The target is a Fis family transcriptional regulator from Pseudidiomarina atlantica, or possibly one domain of it. The binding site lies on its helices and mixes hydrophobic side chains with charged ones. The binder is a helical miniprotein of 93 residues.

Target sequence: MANKNQYVGSSVDDLLKETGELAEVNAVALKRVIAWKIEQKMNAEHLSKTKMAALMRTSRSALDRLLDPTNTSVTLHTLDNAARALGKSLRIELA

Starting binder sequence: SEERRRLRRKLRRAKRALRRNRTLLRIIVSIALGIELEEDEEVDEEEFEELVREVREQHPGEEAAAIIELLRAVFAAIERLKAAIEELEEALD

Here is the predicted structure of the unmutated complex.
């Protein structure tokens, strides 16, 4: 631990590695937040997955993948679409 | 040169990482607060802390904590990547 210069010489390389790993972790964390909000709505309104998927204008299988906590393979496009679909569903209820 | 090509590749990687994190931030804020940020919108530290306060006000404590932890991680990544991009651009200048 004597080399105090490691961040000076290679700090950009270390940052790119660290932020790449963090971005993947953060995308998975976001997926879980979205899944949690979907589950809250389904529970509160007694909605089946089939009805929830219809409200979100998505397929049952796509919804299953969003809700599956073991599925960490997710794109930002998928998360963005899910967030928009969920936002529209929430706004309709509040109006 | 090989060094310049290596720096350009790092710059491209950093810019992709920045876009990814800005997209994450936009989605989180949209989900949590219903606020639509633009894709490349700058959020400074003061504006960020206002977003955090609004999450605390609008959500139960446990939900707010999870969302805030995620917001802070993404915001920190954005700020670090912006600094790295500036450093890489100076090195290529």
């Amino acid at each position: 631990m004597a080399n105090k210069n490691q961040y000076v010489g290679s700090s950009v390389d270390d940052l790119l590695k660290e932020t790449g790993e963090l971005a993947e972790v953060n995308a998975v964390a976001l997926k879980r937040v979205i899944a949690w909000k979907i589950e809250q709505k389904m529970n509160a309104e007694h909605l089946s997955k089939t009805k929830m998927a219809a409200l979100m204008r998505t397929s049952r299988s796509a919804l299953d993948r969003l809700l599956d906590p073991t599925n960490t393979s997710v794109t930002l496009h998928t998360l963005d679409n899910a967030a928009r679909a969920l936002g529209k569903s929430l706004r309709i209820e509040l109006a | 040169s090989e060094e310049r090509r290596r720096l350009r590749r790092k710059l491209r990687r950093a810019k992709r990482a920045l876009r990814r994190n800005r997209t994450l931030l936009r989605i989180i804020v949209s989900i949590a607060l219903g606020i639509e940020l633009e894709e490349d919108e700058e959020v400074d530290e003061e504006e960020f802390e206002e977003l955090v306060r609004e999450v605390r006000e609008q959500h139960p404590g446990e939900e707010a904590a999870a969302i805030i932890e995620l917001l802070r991680a993404v915001f920190a990544a954005i700020e670090r990547l912006k600094a790295a991009i500036e450093e890489l651009e100076e090195a290529l200048d």

Every structure and outcome described here is predicted by a model, and none has been checked by experiment. All substitutions are in the binder, and each trial is compared with the current lead, initially the starting design.

## Trial 1: positions 73 and 84

With p.Ala73Met/p.Ala84Glu, the predicted hold of the binder on the target loosens sharply. In helix 3, Ala73 grazes target Asn26 and Ala84 grazes target Leu15. The variant cannot be placed reliably, so its contacts are unknown. A long methionine may crowd the interface, or a glutamate may be unwelcome beside a leucine. Neither is kept.

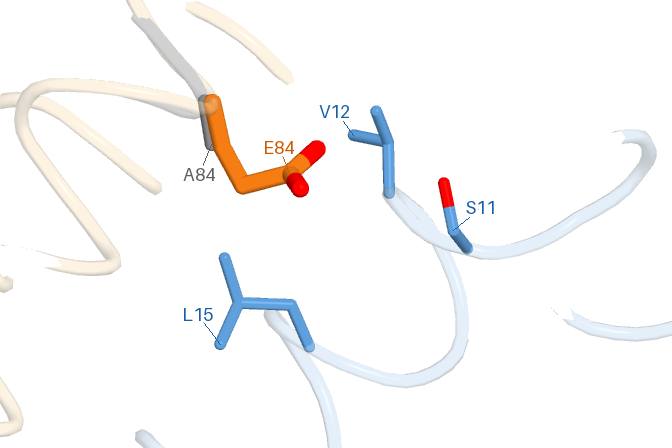
Close-up of p.Ala84Glu laid onto the lead's pose near target Ser11, Val12 and Leu15, with the old side chain gray, the new one orange and target residues blue. In every panel, a dashed line is a polar contact in that particular model; the text counts only contacts that most of the models share.

## Trial 2: positions 13 and 63

With p.Arg13Phe/p.Glu63Val, the binder is predicted to grip the target far worse. Arg13, in helix 1, only brushes target Leu16, while Glu63, in helix 3, rests against target Trp36 and forms a salt bridge with target Lys37. No dependable complex emerges. Both substitutions trade charge for hydrophobicity, but their effects cannot be separated, and the lead stays.

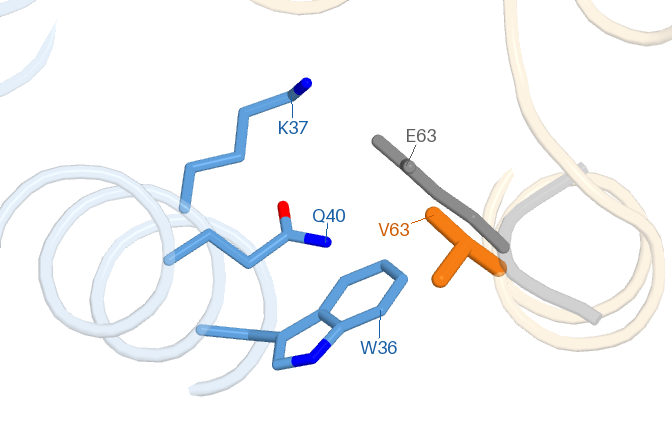
p.Glu63Val laid onto the lead's pose, beside target Trp36, Lys37 and Gln40.

## Trial 3: positions 27 and 70

p.Ile27Phe/p.Leu70Gln makes predicted binding much weaker. Ile27, in helix 1, nestles against target Leu30, Leu79 and Asp80; Leu70, in helix 3, covers target Asn26, Ala29 and Leu30. The variant's position is uncertain. A rigid ring and a polar amide could each disturb the hydrophobic fit around target Leu30. Both are discarded.

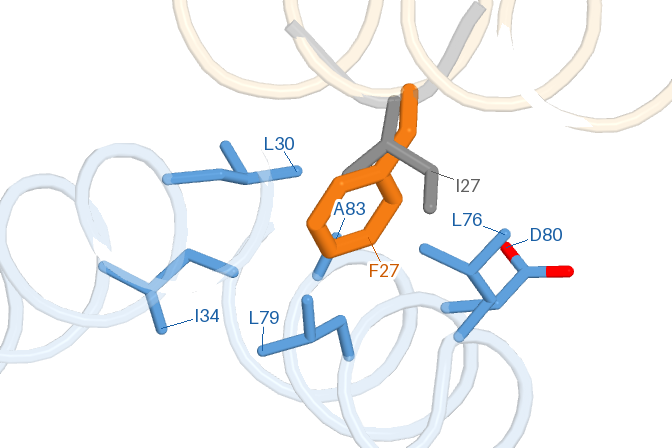
p.Ile27Phe laid onto the lead's pose, among target Leu30, Ile34, Leu76, Leu79, Asp80 and Ala83.

## Trial 4: position 31

What p.Ile31Ala does to predicted binding is improve it. In helix 1, Ile31 presses against target Ile34, Lys37 and Ala83, which alanine reaches only lightly. The salt bridge from binder Glu63 to target Lys37 also disappears. Reduced contact does not explain the gain, though the isoleucine may have been an awkward fit. This variant becomes the current lead.

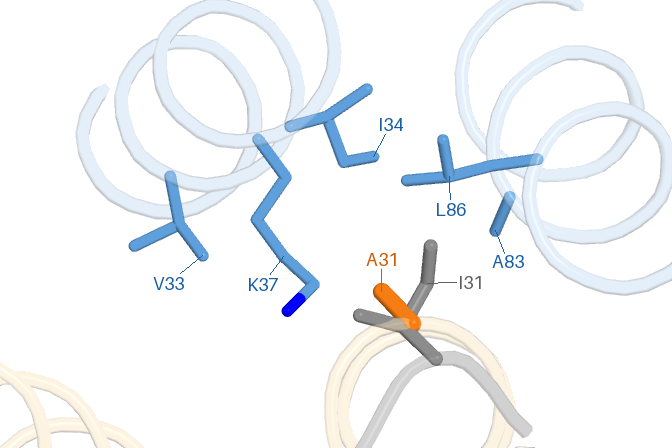
p.Ile31Ala, facing target Val33, Ile34, Lys37, Ala83 and Leu86.

## Trial 5: positions 17 and 66

With p.Ala17Gln/p.Ala66Ile, the modelled hold on the target tightens. Ala17, in helix 1, merely skims target Leu16. Glutamine lies against target Leu16 and Thr19, and hydrogen-bonds to Thr19 and to the backbone of target Leu16 and Gly20. In helix 3, Ala66 has no lasting contact, whereas isoleucine reaches target Trp36. Binder Leu81 loses touch with target Leu15.

An amide suits exposed backbone, and a branched hydrocarbon suits an indole ring, so either substitution could supply the gain. Both are carried forward.

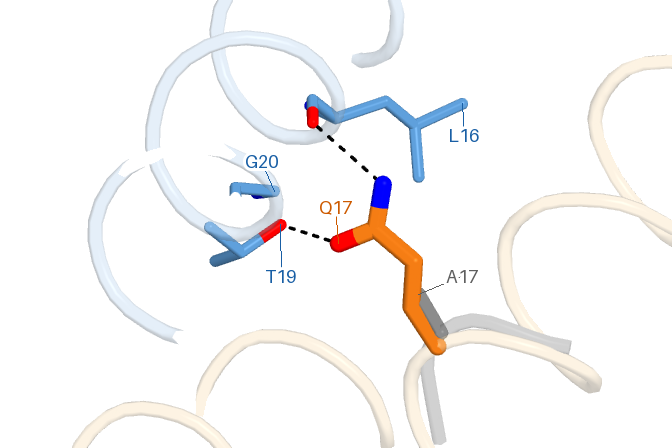
p.Ala17Gln, alongside target Leu16, Thr19 and Gly20.

## Trial 6: positions 80 and 81

With p.Arg80Glu/p.Leu81Glu, the binder is expected to grip the target far worse. In helix 3, Arg80 leans on target Leu15 and pairs with target Glu18, while Leu81 meets target Thr19. The model finds no trustworthy arrangement for the variant. Adjacent carboxylates would plausibly repel that glutamate while giving up nonpolar contact. The current lead stands.

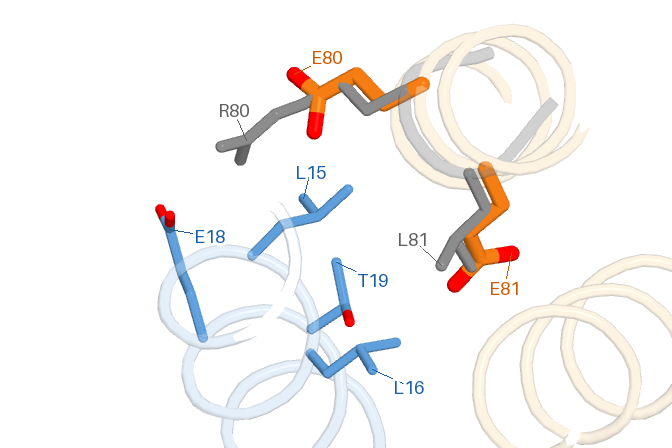
p.Arg80Glu/p.Leu81Glu laid onto the lead's pose, near target Leu15, Leu16, Glu18 and Thr19.

## Trial 7: positions 24 and 26

p.Leu24Ala/p.Arg26Ala makes computed binding much weaker. In helix 1, Leu24 fits against target Ala23, Ala27 and Leu76, and Arg26 forms a salt bridge with target Asp80, despite the like charge of target Arg84 nearby. The variant has no reliable placement. Alanines presumably sacrifice both the hydrophobic fit and the ion pair, in unknown proportions. Neither is retained.

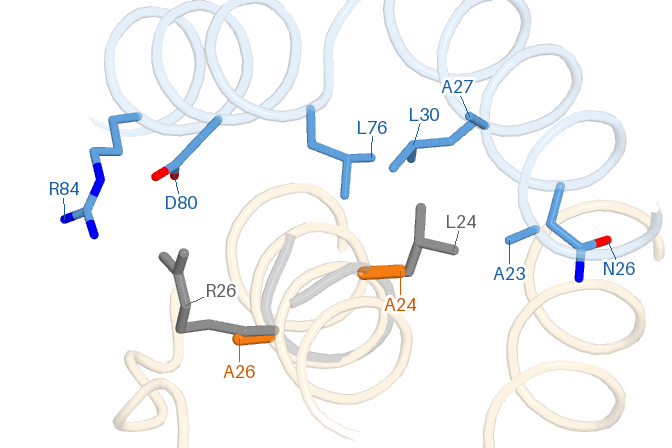
p.Leu24Ala/p.Arg26Ala laid onto the lead's pose, with target Ala23, Asn26, Ala27, Leu30, Leu76, Asp80 and Arg84.

## Trial 8: position 59

The predicted effect of p.His59Phe on binding is to reduce it. Either ring at this loop position lies against target Lys37, but the variant loses the hydrogen bond from binder Glu63 to target Gln40. Histidine can accept a hydrogen bond and may therefore be the better neighbor for a lysine. It stays.

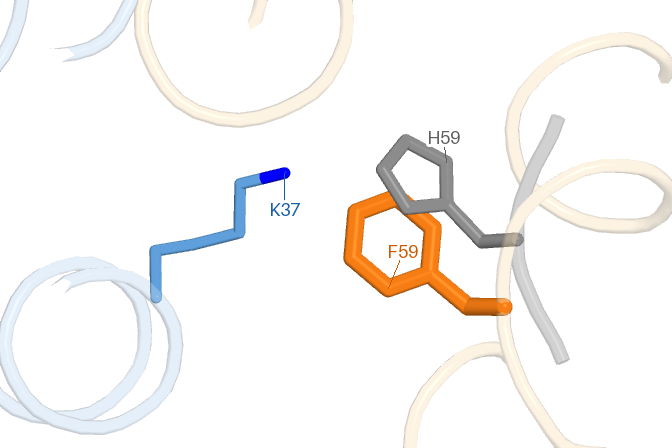
p.His59Phe, next to target Lys37.

## Trial 9: positions 20 and 90

With p.Arg20His/p.Glu90Lys, the predicted hold on the target is essentially unchanged. In helix 1, histidine preserves Arg20's contact with target Leu76 but not its salt bridge to target Glu24, suggesting that this ion pair is dispensable. Position 90, in helix 3, makes no persistent target contact with either charge. The current lead remains.

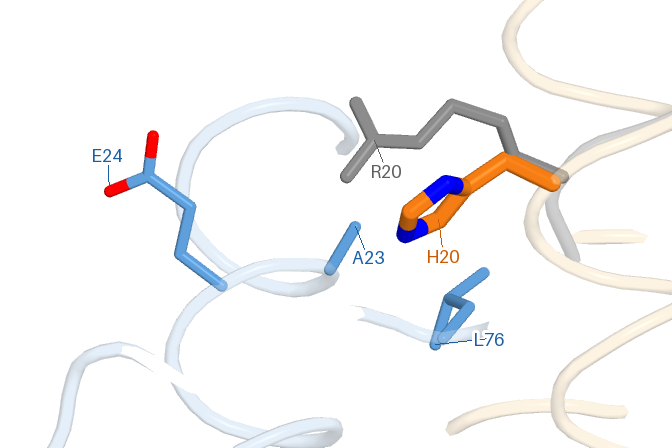
p.Arg20His, near target Ala23, Glu24 and Leu76.

## Trial 10: position 22

With p.Arg22Lys, the modelled binder grips the target about as well as before. Neither side chain at this helix 1 position engages the target consistently, and the positive charge is conserved. The substitution is not adopted.

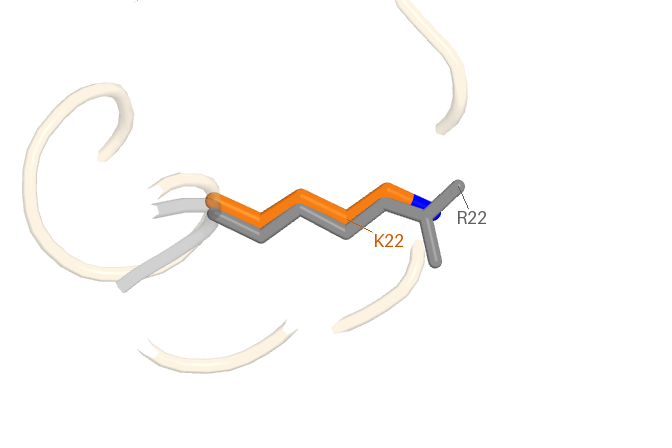
p.Arg22Lys, with no target residue close enough to be drawn.

## Trial 11: position 67

p.Ile67Glu makes predicted binding little different. In helix 3, glutamate keeps the isoleucine's contact with target Val33 and adds a salt bridge to target Lys37. Binder Ser30 gains a hydrogen bond to the backbone of target Ala83, and binder Ile66 reaches target Val33, but binder Glu63 loses its bond to target Gln40. These changes may cancel, or the cost of stripping water from a carboxylate may offset the gains. Ile67 stays.

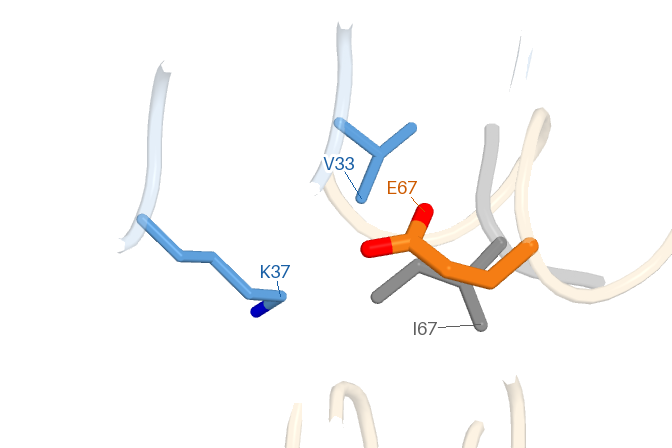
p.Ile67Glu, beside target Val33 and Lys37.

## Trial 12: positions 31 and 63

What p.Ala31Phe/p.Glu63Tyr does to computed binding is essentially nothing. Where alanine makes only glancing contact, phenylalanine spreads over target Val33, Ile34, Lys37, Ala83 and Leu86. Tyrosine keeps Glu63's contact with target Trp36 and adds target Val33 and Lys37, but forfeits the hydrogen bond to target Gln40. Binder Ile67 loses target Val33. The region evidently accommodates these rings together without rewarding the extra contact, and neither is kept.

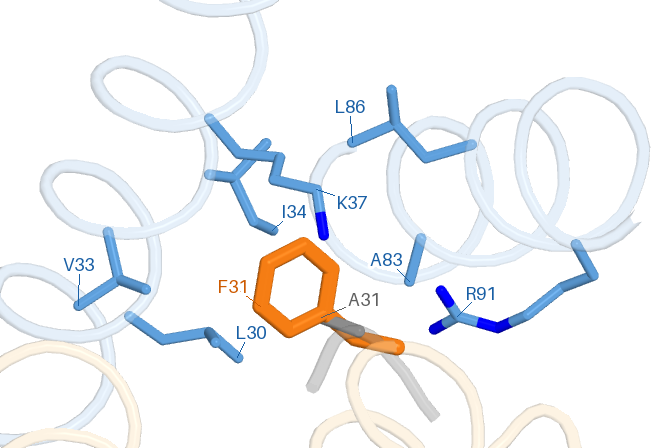
p.Ala31Phe, among target Leu30, Val33, Ile34, Lys37, Ala83, Leu86 and Arg91.

## Trial 13: position 26

With p.Arg26Pro, the predicted hold on the target loosens greatly. The salt bridge to target Asp80 vanishes, and proline makes no stable contact in its place. Binder Leu24 also loses target Ala27, and binder Glu63 its bond to target Gln40. Proline lacks a backbone amide hydrogen, so distortion of helix 1 may add to the cost of the missing charge. Arg26 is retained.

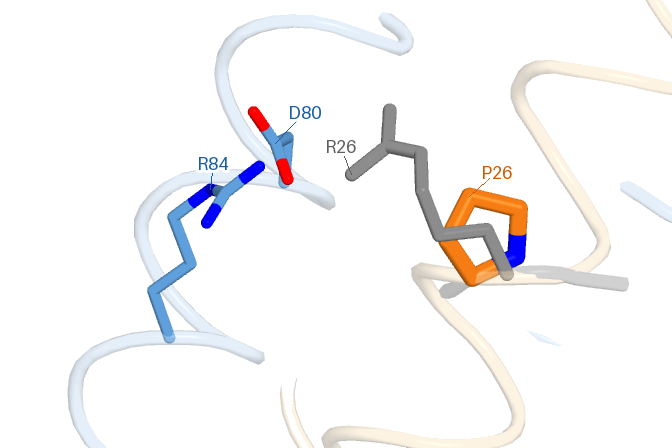
p.Arg26Pro, opposite target Asp80 and Arg84.

## Trial 14: positions 17 and 24

With p.Gln17Ala/p.Leu24Ile, the binder is predicted to grip the target much worse. Alanine gives up the glutamine's hydrogen bonds and only brushes target Leu16. Isoleucine keeps target Leu76 but misses target Ala23 and Ala27, perhaps because it branches closer to the backbone than leucine.

Binder Arg13 gains a salt bridge to target Asp13, but binder Arg20, Thr23 and Ile27 lose target Glu24, Leu76 and Leu79, respectively. Helix 1 seems less well seated, through either substitution or both. The current lead is kept.

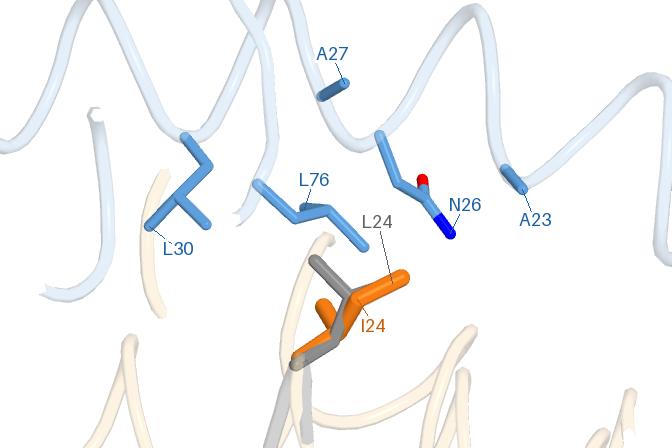
p.Leu24Ile, with target Ala23, Asn26, Ala27, Leu30 and Leu76.

## Trial 15: positions 30 and 31

p.Ser30Leu/p.Ala31Val makes predicted binding stronger. In helix 1, Ser30 scarcely reaches target Ala83 and Arg84, whereas leucine settles against both. Valine firms up the alanine's light contacts with target Ile34 and Ala83, and binder Leu24 now also meets target Asn26. Moderate hydrophobic bulk appears to suit this surface, which includes an arginine's nonpolar stem, although neither substitution can be credited alone. Both enter the current lead.

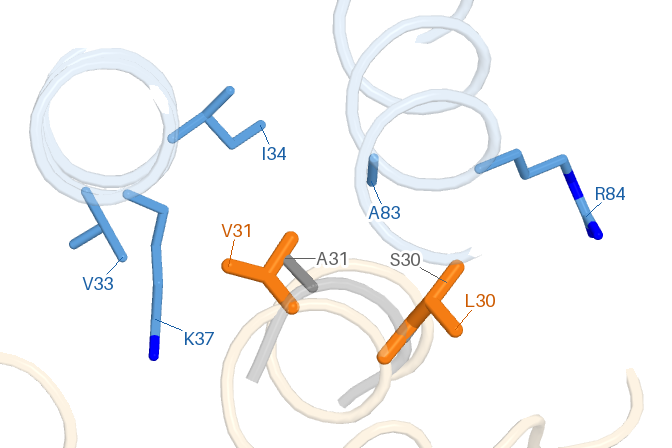
p.Ser30Leu/p.Ala31Val, facing target Val33, Ile34, Lys37, Ala83 and Arg84.

## Trial 16: position 13

The expected effect of p.Arg13Gln on binding is negligible. Both side chains rest against target Leu16, suggesting that this contact needs a long stem more than a charge. Binder Leu24 loses its contact with target Asn26 at no evident cost. Arg13 stays.

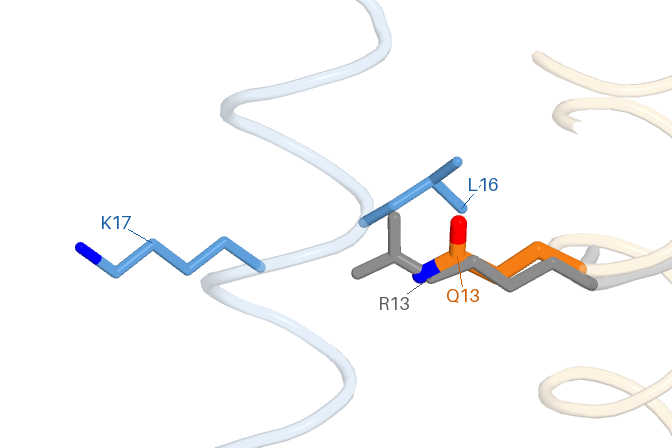
p.Arg13Gln, near target Leu16 and Lys17.

## What the target asks of a binder

The best design is the lead from trial 15, which differs from the start by p.Ala17Gln/p.Ser30Leu/p.Ile31Val/p.Ala66Ile. It is predicted to bind far better than the starting design, and its interface is modelled with confidence.

Final binder sequence: SEERRRLRRKLRRAKRQLRRNRTLLRIIVLVALGIELEEDEEVDEEEFEELVREVREQHPGEEAAIIIELLRAVFAAIERLKAAIEELEEALD

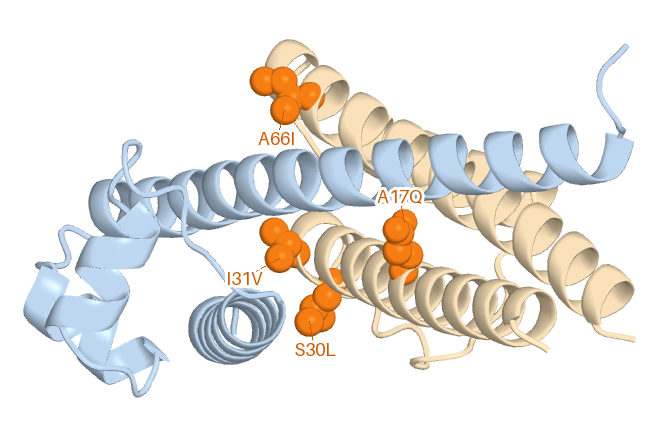
The whole final complex, with the target pale blue, the binder pale orange and the side chains that differ from the start shown as orange spheres.

The predictions favor an aliphatic center, with binder Leu24, Ile27 and Leu70 covering the surface around target Ala23, Leu30 and Leu76. Beside it, they favor binder Leu30 and Val31 against target Ala83, and binder Ile66 against target Trp36. The favored polar partners are binder Gln17 at the backbone around target Thr19, binder His59 beside target Lys37, and binder Arg26 and Arg80 opposite target Asp80 and Glu18. Most of these preferences rest on paired substitutions, so individual contributions remain uncertain.

Binder positions 20, 22, 67 and 90 tolerate the alternatives tried, as does position 13 with glutamine. The predictions argue against proline at 26, phenylalanine at 59, paired acids at 80 and 81, the methionine and glutamate pair at 73 and 84, and combinations that shrink, reshape or add polarity to the aliphatic center. They also caution against adding contact for its own sake: at position 31, alanine outperforms isoleucine despite touching less of the target.